The binder covers a patch near the C-terminus of an NTPase from Spirochaetota, where a strand offers backbone hydrogen bonds and hydrophobic side chains, and nearby helices add acidic groups. The sequence shown may be just one domain of the protein.

Target: MFNKLTLIVSPIGGGKTRYLSNLNLPSPHCGVVTSSNIEKTIYHIKDLAGGEERLLLSEAYLPNARRFGRFFVLEETFDWANERIISNLEASKAVVFDEIGRIEIEGWGLKSSFLKALRTPAIEIYAAVRDTLLDQVLKTFDLEERIARIMHL

Starting antibody Fv: VH: EVQLVESGAEVKKPGSSVKVSCKASGDTSKNKVFSWVRQAPGQGLEWMGGIYPKLGRANYAQKFQGRVTITADESTSTAYMELSSLRSEDTAVYYCARELIKQEGLIIEPIAMGVWGQGTTVTVSS VL: QSALTQPASVSGSLGQSVTISCTGSSSIDIGSNYVSWYQQHPGKAPNLMIYDDKRASGVSNRFSGSKSGNTASLTISGLQAEDEADYYCSSKQGLTTSVFGGGTKLTVL

Modelled complex:
């Protein structure tokens, strides 16, 4: 199957992660989903292929973290997530990115694995994007002619 | 049932522009996708471009890039196609089409041009 | 010239079956993309007949679509006089992006 991009457009708090976890994704699949506490002050990221979950970012100080807005972000966790995704792309029928957002627009985060996925033949790509960042994401990653399916939450 | 009504026939001079409208009536869908297709006399169908109004962006066939502008007004269910710098070779019937949507839950997947307008004849002559 | 290749013409006698082919290129993959078929009578707008492997509403079961590799096929069985028309294939290449074949004139003998 040739590369197919499904774009999930969601407002803040629109439930994109819960919706993604309920999709009947082609098997096997890889990718990541994020989760947060109720206050949205700490986030974890889970590798869908292996099931391991790691701390990604926090409002509280983290050593060796990169500052991004109100958060301290563990680049090491993004490096791990990117490696997990990239190593599983050829064996997967689908890949999930539960957010492509401002971090990726600025050139890091999940950018490297997302770009690799866009170049991987015969994989279905599911990518969630916040509605307020949609135009910037489309331009940054040249997605306008790539979208096969779209969903608005 | 959806019907597409296009604006009336036009006669234009070379170098001018034409703007064709396409109003979708009877369409209660919130997720419309429109395509524009032209057919010169005795020739085949040629895709010009398309738009998904909720995304607010149009895509165009390379041949028309820079000369065509496709827009839409969601509130009136109307799509527009404007072709500039007209030449005699642009004499054709211009069709709008409304995409058939395969919907799986909330996922919107256009699959074919399901409903067509009646066509707008544009004649470019000096 | 056309993004998808179709034969220029096909003919068949009343009651026979005909098949019209539609082939992508090295740069146009239709094997993993939707293909649709349109019928156009002279002076009229095109009509959707087949989308993927399904018939459009109201279309006779004499029309069927199939796909193998980078080639799609429209088969019309039990040819009738009214089947005489131009037939176009099209393929979705993205959310708003489509391409067309050059068209096939079907003559019913």
């Amino acid at each position: 199957m040739f590369n197919k991009l499904t774009l999930i457009v969601s407002p803040i708090g629109g439930g994109k992660t819960r919706y993604l976890s309920n999709l009947n994704l082609p098997s096997p699949h890889c990718g990541v989903v994020t989760s947060s506490n109720i206050e949205k002050t700490i986030y974890h990221i889970k590798d869908l292929a292996g099931g391991e979950e790691r701390l990604l970012l926090s409002e509280a100080y983290l050593p060796n973290a990169r500052r991004f807005g109100r958060f301290f972000v563990l680049e090491e966790t993004f490096d791990w997530a990117n490696e997990r995704i990239i190593s599983n792309l050829e064996a997967s029928k689908a890949v999930v990115f539960d957010e492509i957002g401002r971090i990726e627009i600025e050139g890091w985060g999940l950018k490297s694995s997302f770009l690799k996925a866009l170049r991987t033949p015969a994989i279905e790509i599911y990518a969630a994007v916040r509605d307020t960042l949609l135009d910037q994401v489309l331009k940054t990653f040249d997605l306008e002619e790539r979208i096969a399916r779209i969903m608005h939450l | 049932e959806v019907q597409l009504v296009e604006s009336g026939a036009e006669v234009k001079k070379p170098g001018s522009s034409v703007k064709v409208s396409c109003k979708a009536s009877g369409d209660t869908s919130k997720n419309k996708v429109f395509s524009w297709v032209r057919q010169a006399p005795g020739q085949g169908l040629e895709w010009m471009g398309g738009i998904y109004p909720k995304l607010g962006r149009a895509n165009y066939a390379q041949k028309f890039q820079g000369r065509v502008t496709i827009t839409a007004d969601e509130s009136t269910s109307t799509a527009y196609m404007e072709l500039s710098s007209l030449r005699s070779e642009d004499t054709a019937v211009y069709y709008c089409a409304r995409e058939l949507i395969k919907q799986e839950g909330l996922i919107i997947e256009p699959i074919a041009m399901g409903v067509w307008g009646q066509g707008t004849t544009v004649t470019v002559s000096s | 010239q056309s993004a998808l290749t179709q034969p220029a013409s096909v003919s068949g006698s009343l009651g026979q079956s005909v098949t019209i082919s539609c082939t992508g290129s090295s740069s146009i993959d239709i094997g993993s993309n939707y293909v649709s078929w349109y019928q156009q009578h002279p002076g009229k707008a095109p009509n959707l007949m087949i989308y993927d492997d399904k018939r459009a509403s109201g279309v006779s079961n004499r029309f069927s679509g199939s796909k193998s590799g980078n080639t799609a096929s429209l088969t019309i069985s039990g040819l009738q006089a009214e089947d005489e028309a131009d037939y176009y294939c099209s393929s979705k290449q993205g959310l708003t992006t489509s391409v067309f074949g050059g068209g096939t004139k079907l003559t019913v003998l």

All structures here are computer models, and the effects on binding are predicted from those models rather than measured. Numbering is sequential along each chain and follows no antibody scheme. Binder residues are marked VH or VL, and unmarked residues belong to the target.

At the start, CDR-H3 lies against Arg149, Ile150 and Met151, and CDR-L3 meets Ile147 and Ile150. CDR-H2 stretches from His152 to the acidic Asp135 and Glu144. Each round changes the incumbent, the best design so far, and is judged against it.

## Round 1: VH and VL as they start

What does one added methyl group, VL p.Gly94Ala, do in CDR-L3?

Prediction: Computed binding goes up, and the change is kept. Glycine and alanine both only graze Glu145, Ile147 and Ala148, so the contacts do not explain the gain. Alanine may steady the loop by limiting backbone freedom.

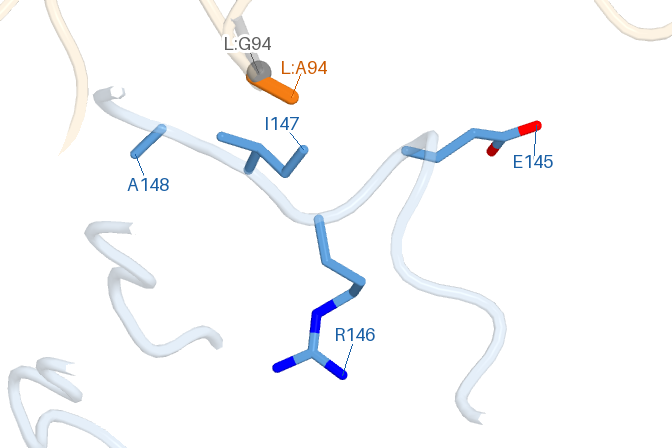
VL p.Gly94Ala is shown with the old residue in gray, the new in orange, and target Glu145 through Ala148 in blue. Only one of the repeated predictions is pictured each time, with dashes for its possible hydrogen bonds; only those that persist from model to model count as bonds in the text.

## Round 2: Around Ile150

How does VH p.Ile108Arg / VL p.Leu95Met fare?

Prediction: The effect is strongly negative, and the incumbent stays. VH Ile108 and VL Leu95 both rest against Ile150, while pairing their backbones with Ile150 and Ile147 respectively. The variant cannot be placed reliably on the target. A charge may be unwelcome in this hydrophobic cluster, but either change could be responsible.

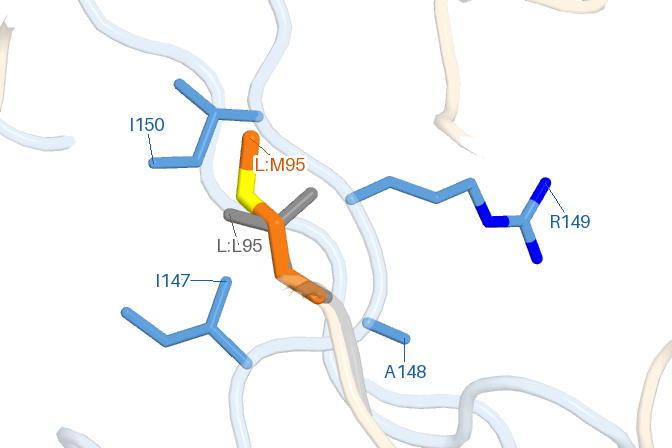
VL p.Leu95Met appears beside target Ile147 through Ile150.

## Round 3: CDR-H3 along the strand

What follows from VH p.Leu106Asn / p.Ile107Leu?

Prediction: This is a better predicted binder, and both changes carry forward. VH Leu106 touches only Met151. The asparagine keeps that contact, adds packing with His152 and hydrogen-bonds to its backbone, including a main-chain pairing. VH Leu107 lies against Arg149 and Met151 just as isoleucine does. Longer pairing along the strand plausibly explains the gain, although neither change is tested alone.

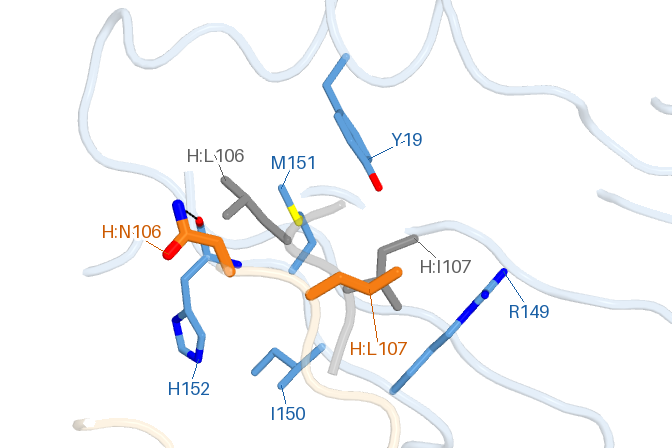
VH p.Leu106Asn / p.Ile107Leu is drawn with target Tyr19 and Arg149 through His152.

## Round 4: Hydrophobic side chains near Met151 and His152

Where does VH p.Lys54Ile / p.Asn106Leu / p.Leu107Phe take the design?

Prediction: Computed binding goes down sharply, and the changes are dropped. In the incumbent, VH Lys54 touches His152, VH Asn106 bonds to its backbone, and VH Leu107 covers Arg149 and Met151. The variant has no dependable model to compare. Leucine at VH 106 is tolerated in the starting design, so its return alone seems unlikely to explain this.

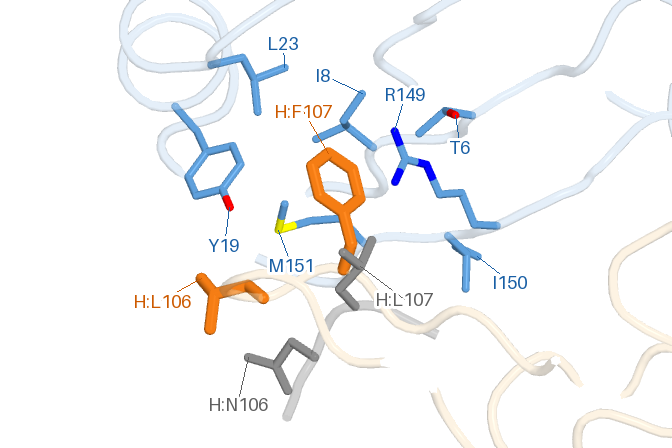
VH p.Asn106Leu / p.Leu107Phe is shown with target residues including Thr6, Leu23, Arg149 and Met151.

## Round 5: Two acids and a tyrosine

What would you expect of VH p.Leu55Glu / p.Asn106Tyr / p.Glu109Asp?

Prediction: It is predicted to bind far worse and is discarded. The antibody sits differently on the target. VH 55 leaves Leu134 and merely brushes Glu145 through Ile147, while VH 106 trades Met151 and His152 for packing with Glu144 and a backbone bond to Glu145. VH Asp109 keeps the Arg149 salt bridge, touches Ala148 and bonds to the Ile150 backbone. These new contacts apparently cannot replace the original alignment along the strand.

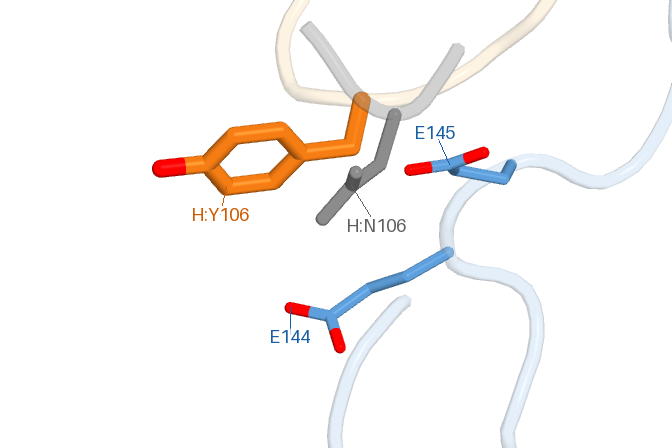
VH p.Asn106Tyr appears near target Glu144 and Glu145, with the old binder laid onto the new pose.

## Round 6: VH position 59

What happens when VH p.Asn59Leu swaps an amide for a hydrocarbon of similar size?

Prediction: The change is computed to be highly unfavorable, so asparagine stays. VH Asn59 hydrogen-bonds to the Glu144 backbone and leans on Glu145, whereas the variant finds no convincing position. Leucine's side chain cannot form that bond, which suggests that this acidic spot needs a polar partner.

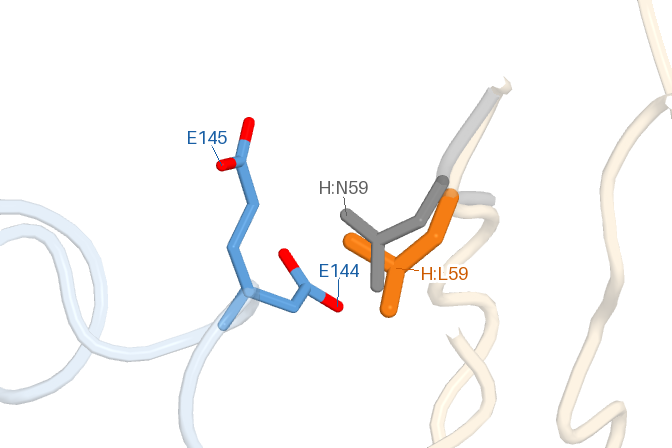
VH p.Asn59Leu is overlaid on the earlier pose beside target Glu144 and Glu145.

## Round 7: CDR-H2, CDR-H3 and CDR-L3

How does the interface respond to VH p.Asn59Thr / VH p.Glu109Gly / VL p.Ala94Val?

Prediction: The result is a much poorer predicted binder and is set aside. The changes affect the VH Asn59 bond to Glu144, the VH Glu109 salt bridge to Arg149, and the contact VL Ala94 now makes with Arg146. With no trustworthy placement of the variant, blame cannot be divided, though sensitivity at VH 59 would agree with round 6.

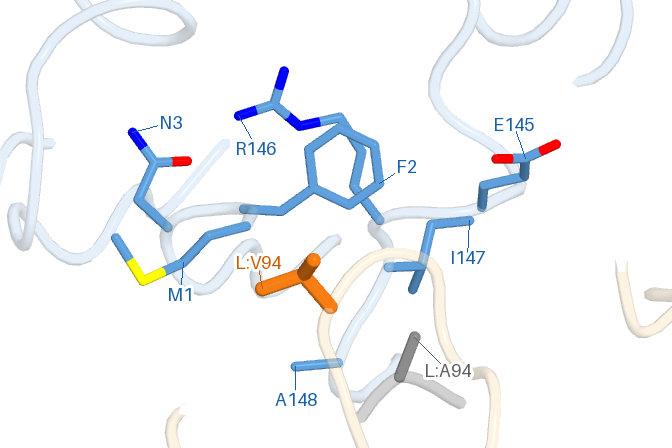
VL p.Ala94Val is superimposed on the earlier pose among target Met1 through Asn3 and Glu145 through Ala148.

## Round 8: VH positions 31, 53 and 114

Which way does VH p.Asn31Tyr / p.Pro53Val / p.Gly114Asp move the design?

Prediction: Computed binding goes down, and the incumbent holds. None of the original residues touches the target steadily, and among the replacements only VH Tyr31 does, at His152. Elsewhere CDR-H2 gains packing with His152, Leu138 and Glu144. The contacts therefore do not explain the loss, which might arise from strain within the loops.

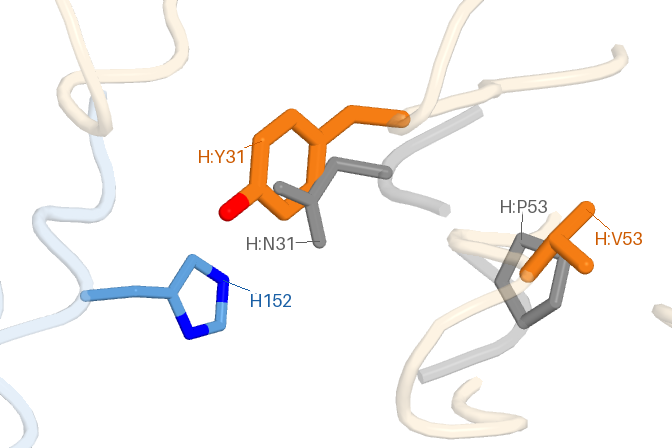
VH p.Asn31Tyr / p.Pro53Val is drawn with target His152.

## Round 9: Conservative swaps

Each change in VH p.Val33Ala / p.Lys54Arg / p.Met113Leu preserves chemical class; what is their joint effect?

Prediction: The effect is negative, and none is kept. VH Arg54 touches His152 as lysine does, and the other two positions make no steady contact before or after. Packing appears elsewhere at His152, Leu138 and Glu145, but VH Asn59 loses its bond to the Glu144 backbone and VH Glu109 its salt bridge to Arg149. Those indirect losses may outweigh the gains.

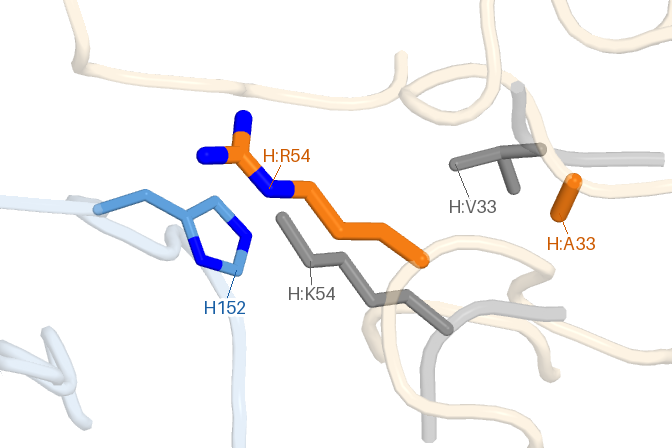
VH p.Val33Ala / p.Lys54Arg appears with target His152.

## Round 10: CDR-H1, CDR-H3 and CDR-L1

What comes of VH p.Asn31Asp / VH p.Ile108Val / VL p.Asp29Phe?

Prediction: This design is predicted to bind worse and is not adopted. VH Val108 preserves isoleucine's backbone bond and packing with Ile150. VH 31 goes from no steady contact to skimming His152, and VL 29 from skimming Met1 to resting on Phe2. Meanwhile VH Lys54 lets go of His152 and VH Asn106 of Met151, so a looser fit along the strand is a possible cause.

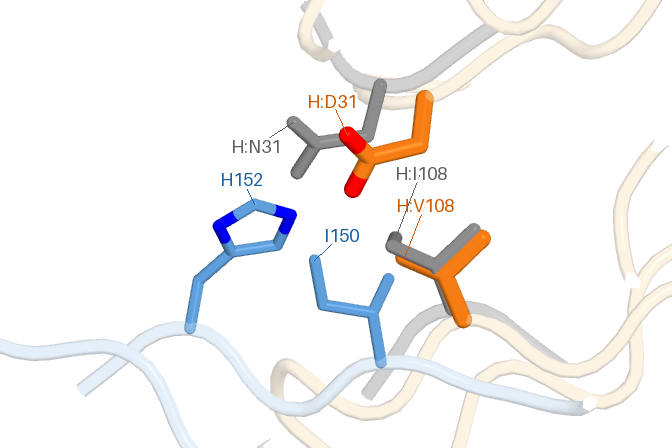
VH p.Asn31Asp / p.Ile108Val is shown with target Ile150 and His152.

## Round 11: VH 106 and VL 95

How is VH p.Asn106Gly / VL p.Leu95Asn likely to do?

Prediction: Computed binding goes down steeply, and the pair is dropped. VH Asn106 and VL Leu95 pair with the backbone at His152 and Ile147, on either side of the strand contact. The variant yields no reliable complex. Glycine may loosen CDR-H3, and asparagine may be too polar for Ile147 and Ile150, but the effects are not separated.

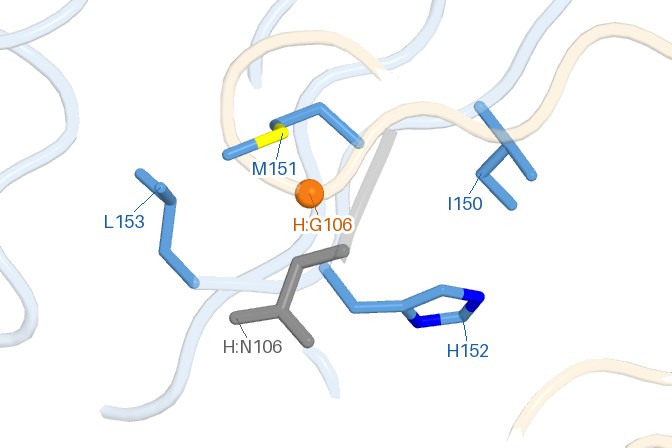
VH p.Asn106Gly is laid onto the earlier pose alongside target Ile150 through Leu153.

## Round 12: Serine, leucine and phenylalanine

What does VH p.Pro53Ser / VH p.Ile111Leu / VL p.Leu95Phe bring?

Prediction: The combination is computed to be favorable and becomes the incumbent. VL Phe95 keeps leucine's backbone bond to Ile147 and its packing with Ile147 and Ile150, and also reaches Arg149. Neither VH position has a steady target contact before or after.

Elsewhere, VH Leu55 gains His152, VH Arg57 shifts its packing from Glu144 to Leu138, VH Asn59 bonds to the Glu144 side chain instead of its backbone, and VH Asn106 loses Met151. The ring's broader nonpolar surface is a plausible source of the gain, but the VH changes could contribute through loop shape.

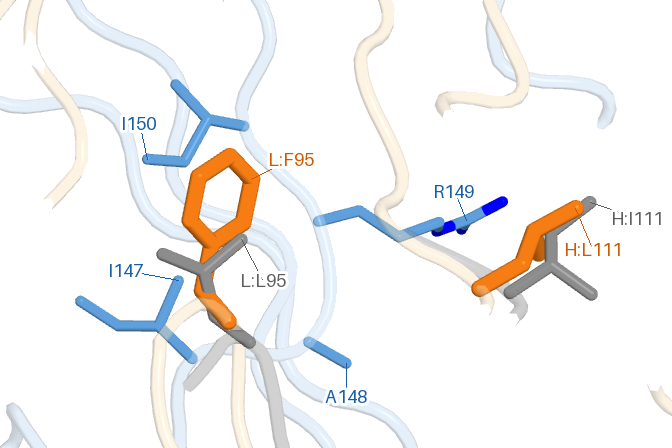
VH p.Ile111Leu / VL p.Leu95Phe is drawn with target Ile147 through Ile150.

## Round 13: Aromatic rings in VH

What does the same kind of swap do in VH p.Leu55Phe / p.Leu107Phe?

Prediction: It gives a far poorer predicted binder, so both leucines remain. VH Phe55 adds Leu7, Val9, Leu134 and Ile150 to the His152 contact, and VH Phe107 keeps Met151 while exchanging Arg149 for Thr6 and Leu23. VH Asn106 and VH Ile108 gain packing too. However, VH Asn59 loses its hold on Glu144, and VH Asn106 its main-chain pairing with His152. The extra bulk seems to displace hydrogen bonds that matter more than the added packing.

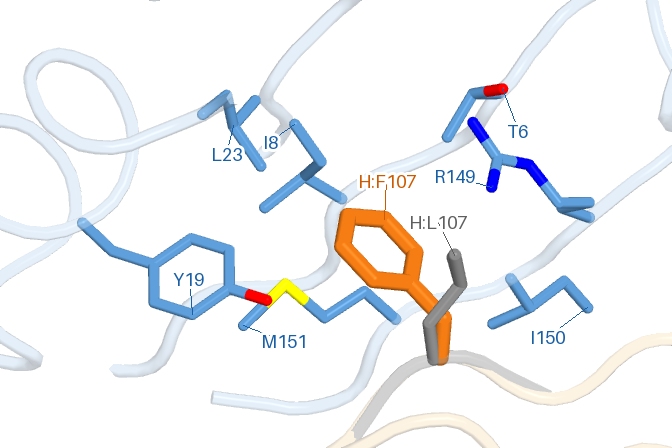
VH p.Leu107Phe appears among target residues including Thr6, Leu23, Arg149 and Met151.

## Round 14: One hydroxyl group

What is your guess for VL p.Phe95Tyr?

Prediction: The effect is large and negative, and phenylalanine stays. VL Phe95 nestles against Ile147, Arg149 and Ile150, while the tyrosine variant cannot be positioned with confidence. Since only a hydroxyl is added, the site probably lacks either room or a hydrogen-bond partner for it.

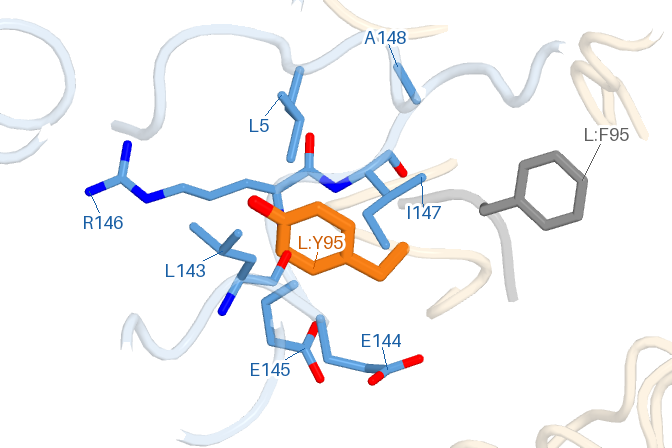
VL p.Phe95Tyr is overlaid on the earlier pose with target Leu5 and Leu143 through Ala148.

## Round 15: A charge in CDR-L3

How does VL p.Thr97Arg compare with the incumbent?

Prediction: Computed binding is about unchanged, and threonine is retained. VL Thr97 hardly reaches Glu145, whereas arginine lies against it and forms a salt bridge. The cost of desolvating and ordering a long charged side chain may cancel the attraction.

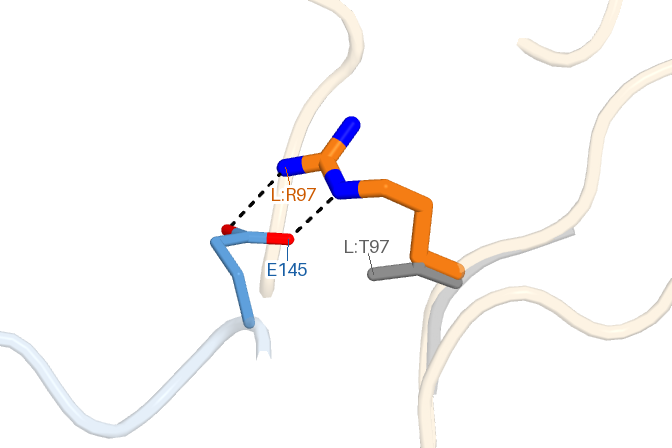
VL p.Thr97Arg is shown beside target Glu145.

## Round 16: VH positions 52 and 57

What results from VH p.Tyr52Thr / p.Arg57Leu?

Prediction: The variant is predicted to bind much worse and is rejected. VH Tyr52 covers Ile150 and His152 and hydrogen-bonds to the latter, while VH Arg57 forms salt bridges with Asp135 and Glu144 and touches Leu138. No credible arrangement emerges for the variant. Losing the ring's reach, the positive charge or both is the likely cause.

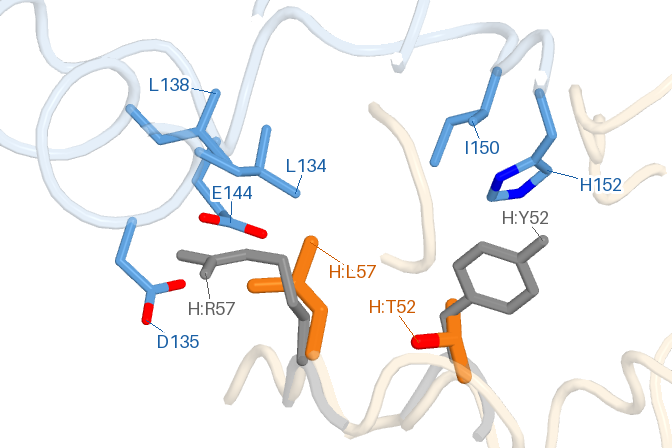
VH p.Tyr52Thr / p.Arg57Leu is superimposed on the earlier pose near target residues including Asp135, Glu144, Ile150 and His152.

## What this target wants

The best design is the one from round 12, which is predicted to bind far better than the start and has a confidently modelled interface. It carries VH p.Pro53Ser / p.Leu106Asn / p.Ile107Leu / p.Ile111Leu and VL p.Gly94Ala / p.Leu95Phe.

Final design: VH: EVQLVESGAEVKKPGSSVKVSCKASGDTSKNKVFSWVRQAPGQGLEWMGGIYSKLGRANYAQKFQGRVTITADESTSTAYMELSSLRSEDTAVYYCARELIKQEGNLIEPLAMGVWGQGTTVTVSS VL: QSALTQPASVSGSLGQSVTISCTGSSSIDIGSNYVSWYQQHPGKAPNLMIYDDKRASGVSNRFSGSKSGNTASLTISGLQAEDEADYYCSSKQAFTTSVFGGGTKLTVL

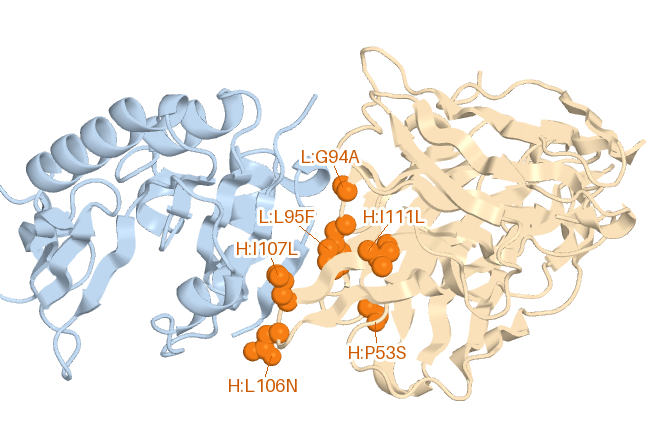
The final complex shows the target in pale blue and the binder in pale orange, with side chains that differ from the start as orange spheres.

The predictions favor a binder that pairs with the target's backbone: VL 95 with Ile147, VH 108 with Ile150 and VH 106 with His152. The preferred side chains there are a nonpolar phenylalanine, isoleucine and a hydrogen-bonding asparagine, respectively. Alongside them, VH Leu107 covers Arg149 and Met151, VH Glu109 lies against Arg149, and alanine is preferred to glycine at VL 94, the only gain traced to a single change.

In CDR-H2, they favor an aromatic VH Tyr52 over Ile150 and His152, a positive VH Arg57 facing Asp135 and Glu144, and a polar VH Asn59 at Glu144, with VH Lys54 and VH Leu55 against His152.

The clearest things to avoid are leucine at VH 59 and tyrosine at VL 95, each tested alone. Combined changes also argue against phenylalanines at VH 55 and VH 107, and against assuming that positions without target contacts are free to vary. In these models, extra packing is a poor trade when it costs the hydrogen bonds to Glu144 and His152.